# A nanobody against a putative quinol monooxygenase

The starting design is a 112-residue nanobody (VHH) that sits against a helical surface of its target, a putative quinol monooxygenase from Fundidesulfovibrio. Every structure and binding effect here is computed, not measured.

Target sequence: MPQVTVVATLVAKKGCDQELEKLLRGLVGHSRKDEGCVQYDLHRGIEEPRAYVFYEIWESMELLQKHSKTPHLEALQRDGAALIESRDIKVLEKIA

Starting binder: EVQLVESGGGLVQAGGSLRLSCVASGITDDDYLMAWYRQPPGNERDWVATIFGKLKNYADSVKGRFTVSRDNAKNTLYLQMNSLEPEDTATYYCWDYNHDIWGQGTLVTVSS

Predicted structure:
Amino acid sequence: MPQVTVVATLVAKKGCDQELEKLLRGLVGHSRKDEGCVQYDLHRGIEEPRAYVFYEIWESMELLQKHSKTPHLEALQRDGAALIESRDIKVLEKIA
Amino acid sequence: EVQLVESGGGLVQAGGSLRLSCVASGITDDDYLMAWYRQPPGNERDWVATIFGKLKNYADSVKGRFTVSRDNAKNTLYLQMNSLEPEDTATYYCWDYNHDIWGQGTLVTVSS
Repeated sequence: MPQVTVVATLVAKKGCDQELEKLLRGLVGHSRKDEGCVQYDLHRGIEEPRAYVFYEIWESMELLQKHSKTPHLEALQRDGAALIESRDIKVLEKIA
Repeated sequence: EVQLVESGGGLVQAGGSLRLSCVASGITDDDYLMAWYRQPPGNERDWVATIFGKLKNYADSVKGRFTVSRDNAKNTLYLQMNSLEPEDTATYYCWDYNHDIWGQGTLVTVSS
């Protein structure tokens, strides 16, 4: 089954970056234990410190979709929305 | 060891009230997001309410009737349930985001 790469960018609302970061940091440890997680890393923007980027590798699309339905991911989508100005999620195939 | 223990469930008539408690033992500093879920008989577990710092969020089906709150000195999460309906019958669970742990559940039965 082909692996998939995910690049997820979340930009915190002004004044919300510390609260958002706490939520995102909590997600890293749990996501790494989810079935099919190969890599799950959180980054903070150097030029835009309110920007956070996950770099993820999953064993398959199916296992990525299972991850998206975990309580942690549902809580981020549902309860983190008030902290987030924008989000952009790219699901990618590694080609080189 | 972190554990969550729910209590306060029972049998109540429609229109009645109950307050559920969830006591967290083995305290940590990162216990910021907690939630209530419920599992109706024969159904999947559904989200009910979240408390996250000062923010509170509720499922549409319980808005205006349920209130989530927290007493940090007692490490206790509460769910105040008012105007209960038979559709609220379920086992109620608390959940801690940071530790990904659930309580054992407390049964609420609402009779017509």

Numbering runs sequentially along each chain rather than by an antibody scheme, and all substitutions are in the binder. In its CDR3, W95, Y97, N98 and D100 gather around target H30 and H72. In CDR2, T50 and N57 hydrogen-bond to target D79, while F52 and L55 cover target leucines. Framework W47 and W102 rest on target R78 and P71, respectively.

## CDR3 and the target's histidines

Q: Binder Y97 lies against target L23, G26, H72 and A75. It hydrogen-bonds to the target's L23 backbone and, through its own backbone, to both histidines. With Y97L, is the predicted complex more or less stable?

A: Far less stable. The mutant has no reliable pose. Leucine probably cannot replace either the ring's broad surface or the hydroxyl's reach.

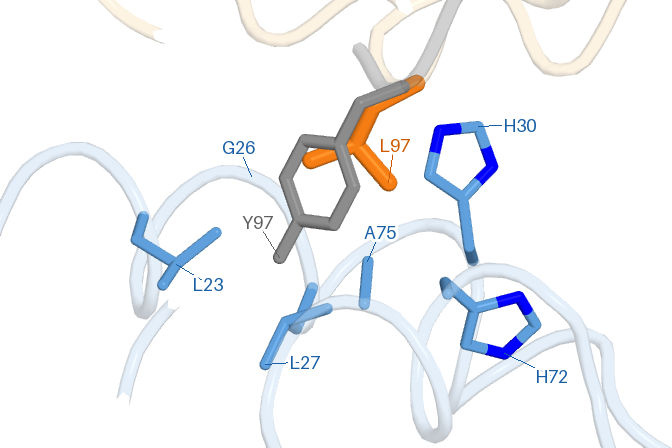
Y97L is shown near target L23, H30 and H72, with the old side chain gray, the new one orange and target residues blue. These views use one predicted model apiece and draw its polar contacts as dashes; the discussion ignores those that don't recur across predictions.

Q: Binder D100 rests against target H30 and H72. Is the D100F mutant predicted to be a worse binder than the running best?

A: Yes, much worse, and its placement becomes uncertain. A wholly nonpolar side chain may be a poor partner for these histidines.

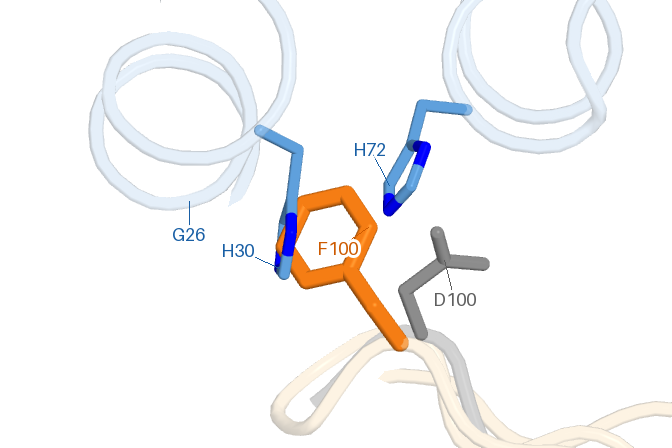
D100F is overlaid on the earlier pose beside target G26, H30 and H72.

## The target's leucine patch

Q: Binder L55 touches target L83. Which better describes L55F in the prediction: a stronger binder than the running best, or a weaker one?

A: Neither; it is about equivalent and is not kept. Phenylalanine also touches target L83, suggesting that either hydrophobic side chain serves.

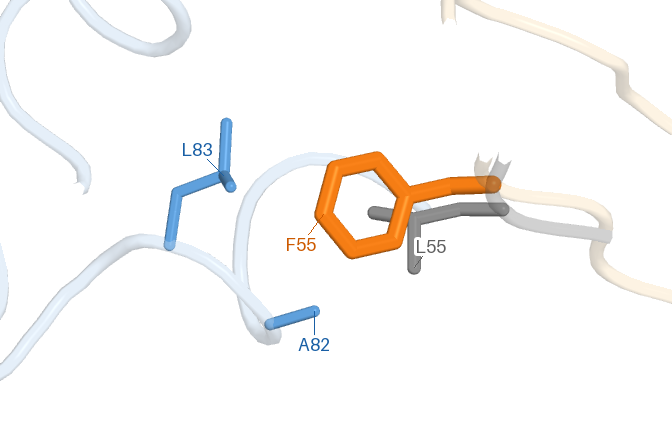
L55F is shown with target A82 and L83.

Q: Binder L33, in CDR1, only grazes target L23, A75 and D79. Is L33M expected to hold the target more firmly than the running best does?

A: No, less firmly. Methionine settles against target L23 and D79, and binder F52 gains contact with target E19. However, binder N57 loses its hydrogen bond to the target's R78 backbone, and binder Y97 leaves target G26. The longer side chain may unsettle its neighbours.

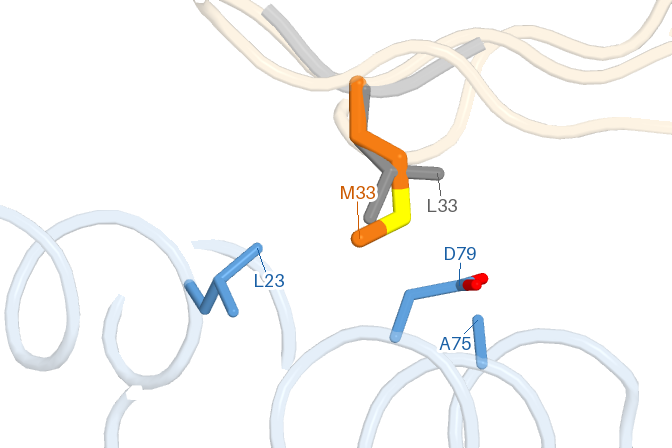
L33M is shown with target L23, A75 and D79.

## Across the binding loops

Q: Binder F52 covers target L23 and L83, while binder Y97 spans target L23 and the histidines. Would F52Q+Y97R help or hurt the modelled interaction?

A: Hurt, severely, leaving no dependable pose. Replacing two rings with flexible polar side chains probably sacrifices packing, though neither substitution can be blamed alone.

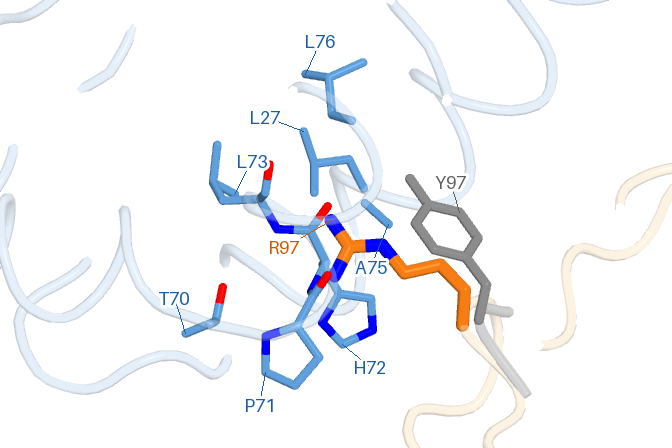
Y97R is overlaid on the earlier pose near target L27, H72 and A75.

Q: Binder N57 hydrogen-bonds to target D79 and the target's R78 backbone, and binder D100 meets the histidines. Is N57E+D100Y predicted to be harmful or helpful to the complex?

A: Very harmful, with no convincing placement. Glutamate lacks asparagine's hydrogen-bond donor and may repel target D79, but this mutant alone cannot separate the two substitutions.

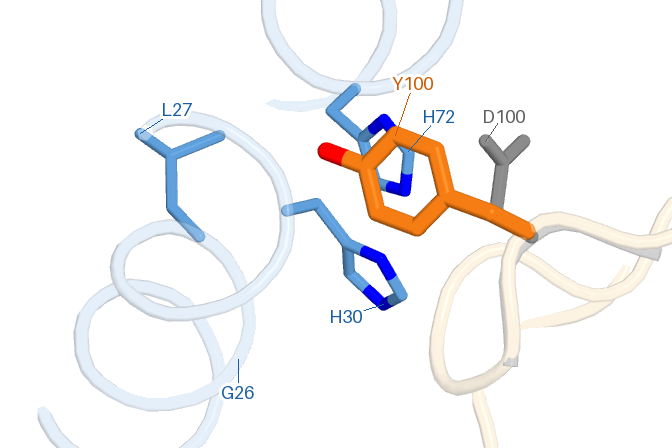
D100Y is overlaid on the earlier pose near target L27, H30 and H72.

Q: Binder Y97 fills the space among target L23, G26, H72 and A75. If Y97D goes in, is the computed complex more or less stable?

A: Less stable. Aspartate keeps only a backbone hydrogen bond to target H30 and seems too small to supply the ring's packing. The contacts do not explain why it costs less than leucine.

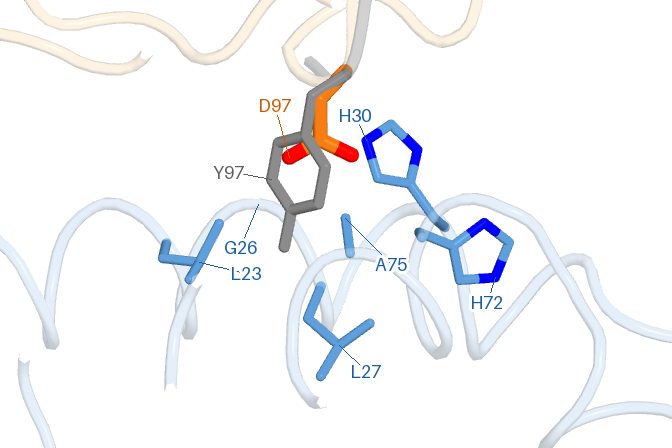
Y97D is shown with target L23, G26, H30, H72 and A75.

Q: Binder Y32, in CDR1, makes no lasting contact with the target. Is predicted binding worse after Y32A than in the running best?

A: No, it is about the same. Alanine makes no lasting contact either, so this side chain seems to matter little. The starting design remains the running best.

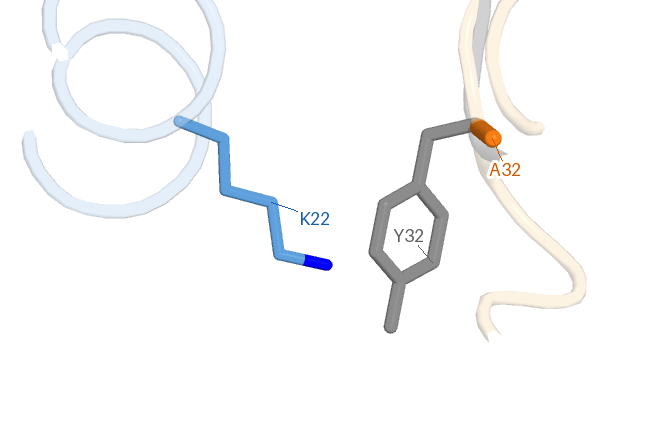
Y32A is shown with target K22.

Q: Binder D100 sits against target H30 and H72. With D100Y alone, is the mutant predicted to be stronger or weaker than the running best?

A: Stronger, and it becomes the running best. Tyrosine lies against both histidines and hydrogen-bonds to target H72. Binder F52 gains contact with target D79 and binder Y97 with target H30, although binder N98 loses its backbone bond to that histidine. Given the D100F result, the hydroxyl is probably what makes the ring useful. This also points to N57E as the damaging half of N57E+D100Y.

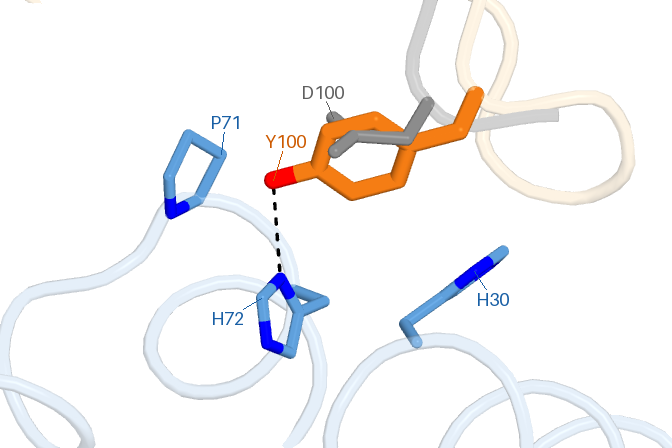
D100Y is shown with target H30, P71 and H72.

Q: Binder F52 now touches target E19, L23, D79 and L83, and binder Y97 hydrogen-bonds to the backbone of target L23 and L27. Does F52V+Y97F leave the target more firmly bound in the prediction?

A: No, far less firmly. Valine only brushes target L23 and D79. Phenylalanine stays against target G26, H30 and H72 but loses both of those hydrogen bonds and its packing against target L23 and A75. Either substitution, or both, could account for the drop.

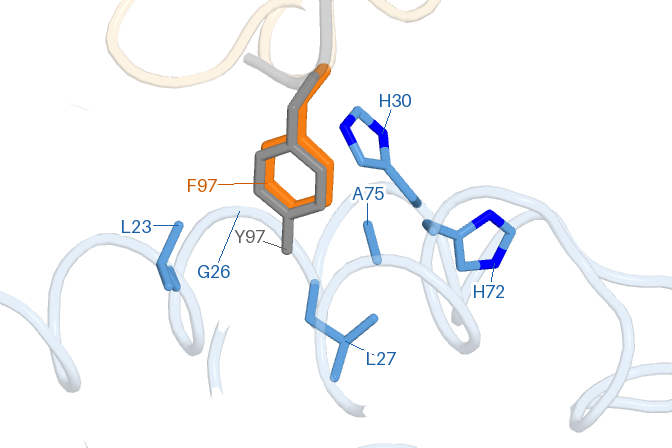
Y97F is shown with target L23, L27, H30 and H72.

## Around target D79

Q: Binder T50 touches and hydrogen-bonds to target D79, while binder N98 just skims target H30. Would T50S+N98T help or hurt the predicted interaction?

A: Help, and both substitutions join D100Y in the running best. Serine keeps the hydrogen bond with less packing, and threonine still only skims target H30. Elsewhere, binder D29 forms a salt bridge with target K22. A small shift in seating may explain the gain, but neither substitution can take individual credit.

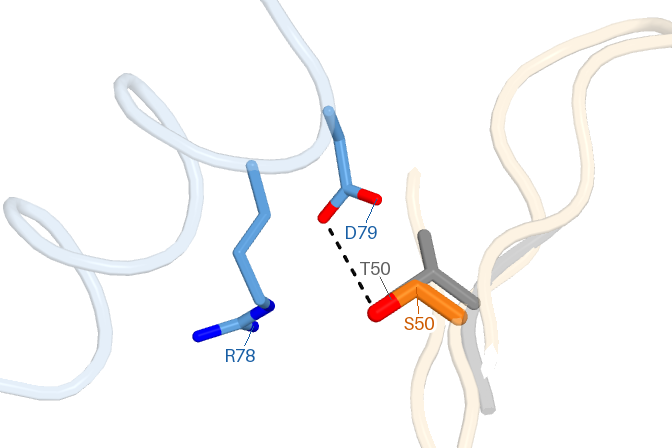
T50S is shown with target R78 and D79.

Q: Binder L33 now rests against target D79. Is L33G harmful or helpful to the modelled complex?

A: Very harmful, and no trustworthy pose emerges. Removing the side chain probably leaves a gap, and glycine may also loosen the loop.

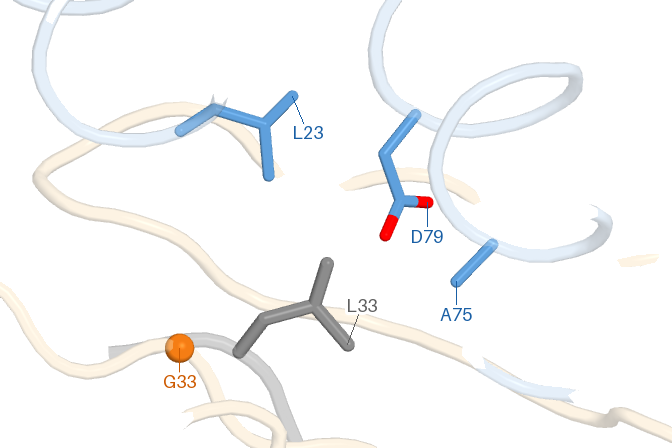
L33G is shown with target L23, A75 and D79.

Q: Binder S50 and N57 both hydrogen-bond to target D79, and the asparagine also reaches the target's R78 backbone. With S50T+N57E, is the predicted complex more or less stable?

A: Much less stable, without a well-defined pose. Threonine is tolerated in the starting design, so the likelier cause is glutamate, which removes a donor and puts like charges together.

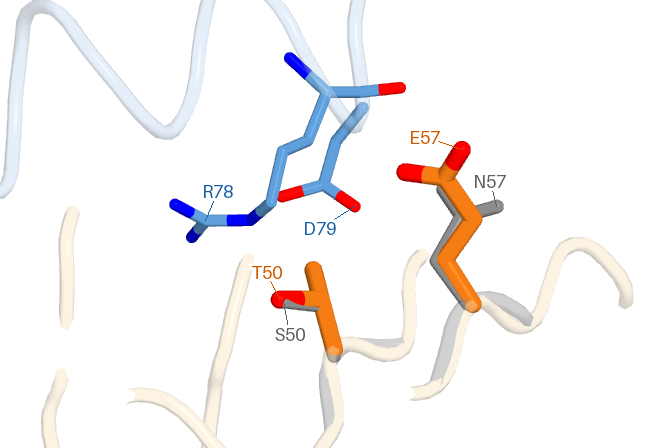
S50T+N57E is overlaid on the earlier pose beside target R78 and D79.

## CDR1 and CDR3

Q: The backbone of binder D31 hydrogen-bonds to target K22, and binder Y100 touches both histidines while bonding to target H72. Is D31N+Y100F expected to bind worse than the running best?

A: Yes, far worse. Phenylalanine keeps the packing but loses the hydrogen bond, and binder N31 has no persistent contact. A new backbone bond from binder T98 to target H30 does not compensate. The missing hydroxyl is a plausible cause, though D31N may contribute.

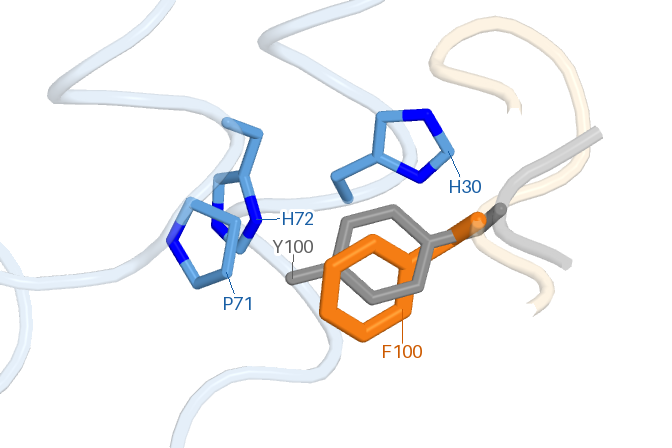
Y100F is shown with target H30, P71 and H72.

Q: Binder Y100 offers its ring to target H30 and H72 and a hydrogen bond to the latter. Does the reversion Y100D give a stronger or weaker predicted binder than the running best?

A: A weaker one. Aspartate scarcely reaches either histidine, which suggests that this position benefits from length as well as polarity.

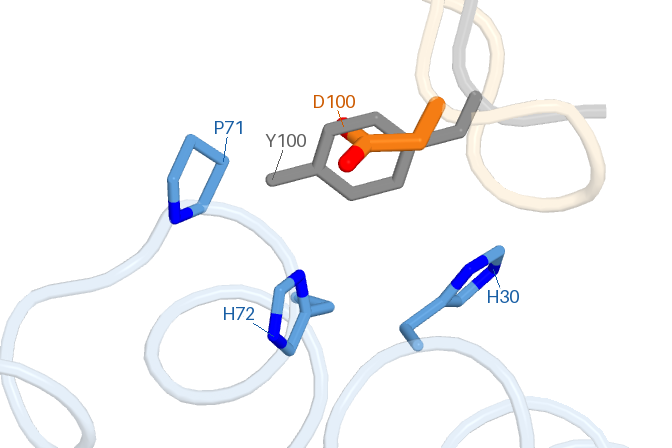
Y100D is shown with target H30, P71 and H72.

Q: Binder L33 leans on target D79. Is L33A predicted to hold the target more firmly than the running best does?

A: No, far less firmly, and the mutant cannot be placed reliably. Since alanine fares like glycine, lost bulk is a likelier explanation than loop flexibility alone.

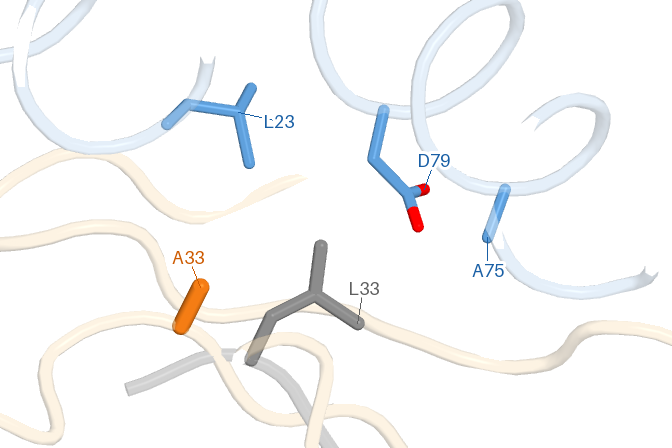
L33A is shown with target L23, A75 and D79.

## The whole interface

The best design overall carries T50S+N98T+D100Y. It is predicted to bind better than the starting design, and its interface is modelled with confidence.

Final binder: EVQLVESGGGLVQAGGSLRLSCVASGITDDDYLMAWYRQPPGNERDWVASIFGKLKNYADSVKGRFTVSRDNAKNTLYLQMNSLEPEDTATYYCWDYTHYIWGQGTLVTVSS

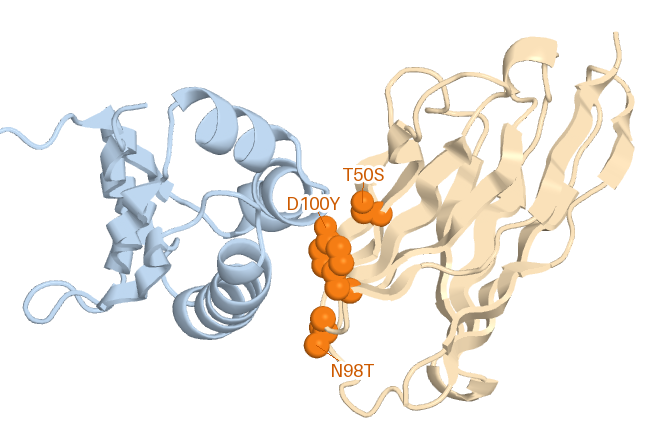
The final complex is shown with the target pale blue, the binder pale orange and the side chains that differ from the start as orange spheres.

The predictions favor tyrosines at binder positions 97 and 100, each combining packing against target H30 and H72 with hydrogen bonding. Around target D79, they favor neutral donors, with asparagine at binder position 57 and a small hydroxyl side chain at 50, where serine's advantage is seen only together with N98T. Beside them, leucine suits binder position 33 better than the longer or smaller residues tried.

Binder F52 covers the target's leucine patch, and binder W47, W95 and W102 add packing, though none is tested on its own. Binder D29 and D31 contact target K22, while binder positions 32 and 55 each tolerate the one substitution tried. The predictions argue against removing the ring at binder position 97, putting phenylalanine at 100, shrinking 33, or placing a negative charge at 57 next to target D79.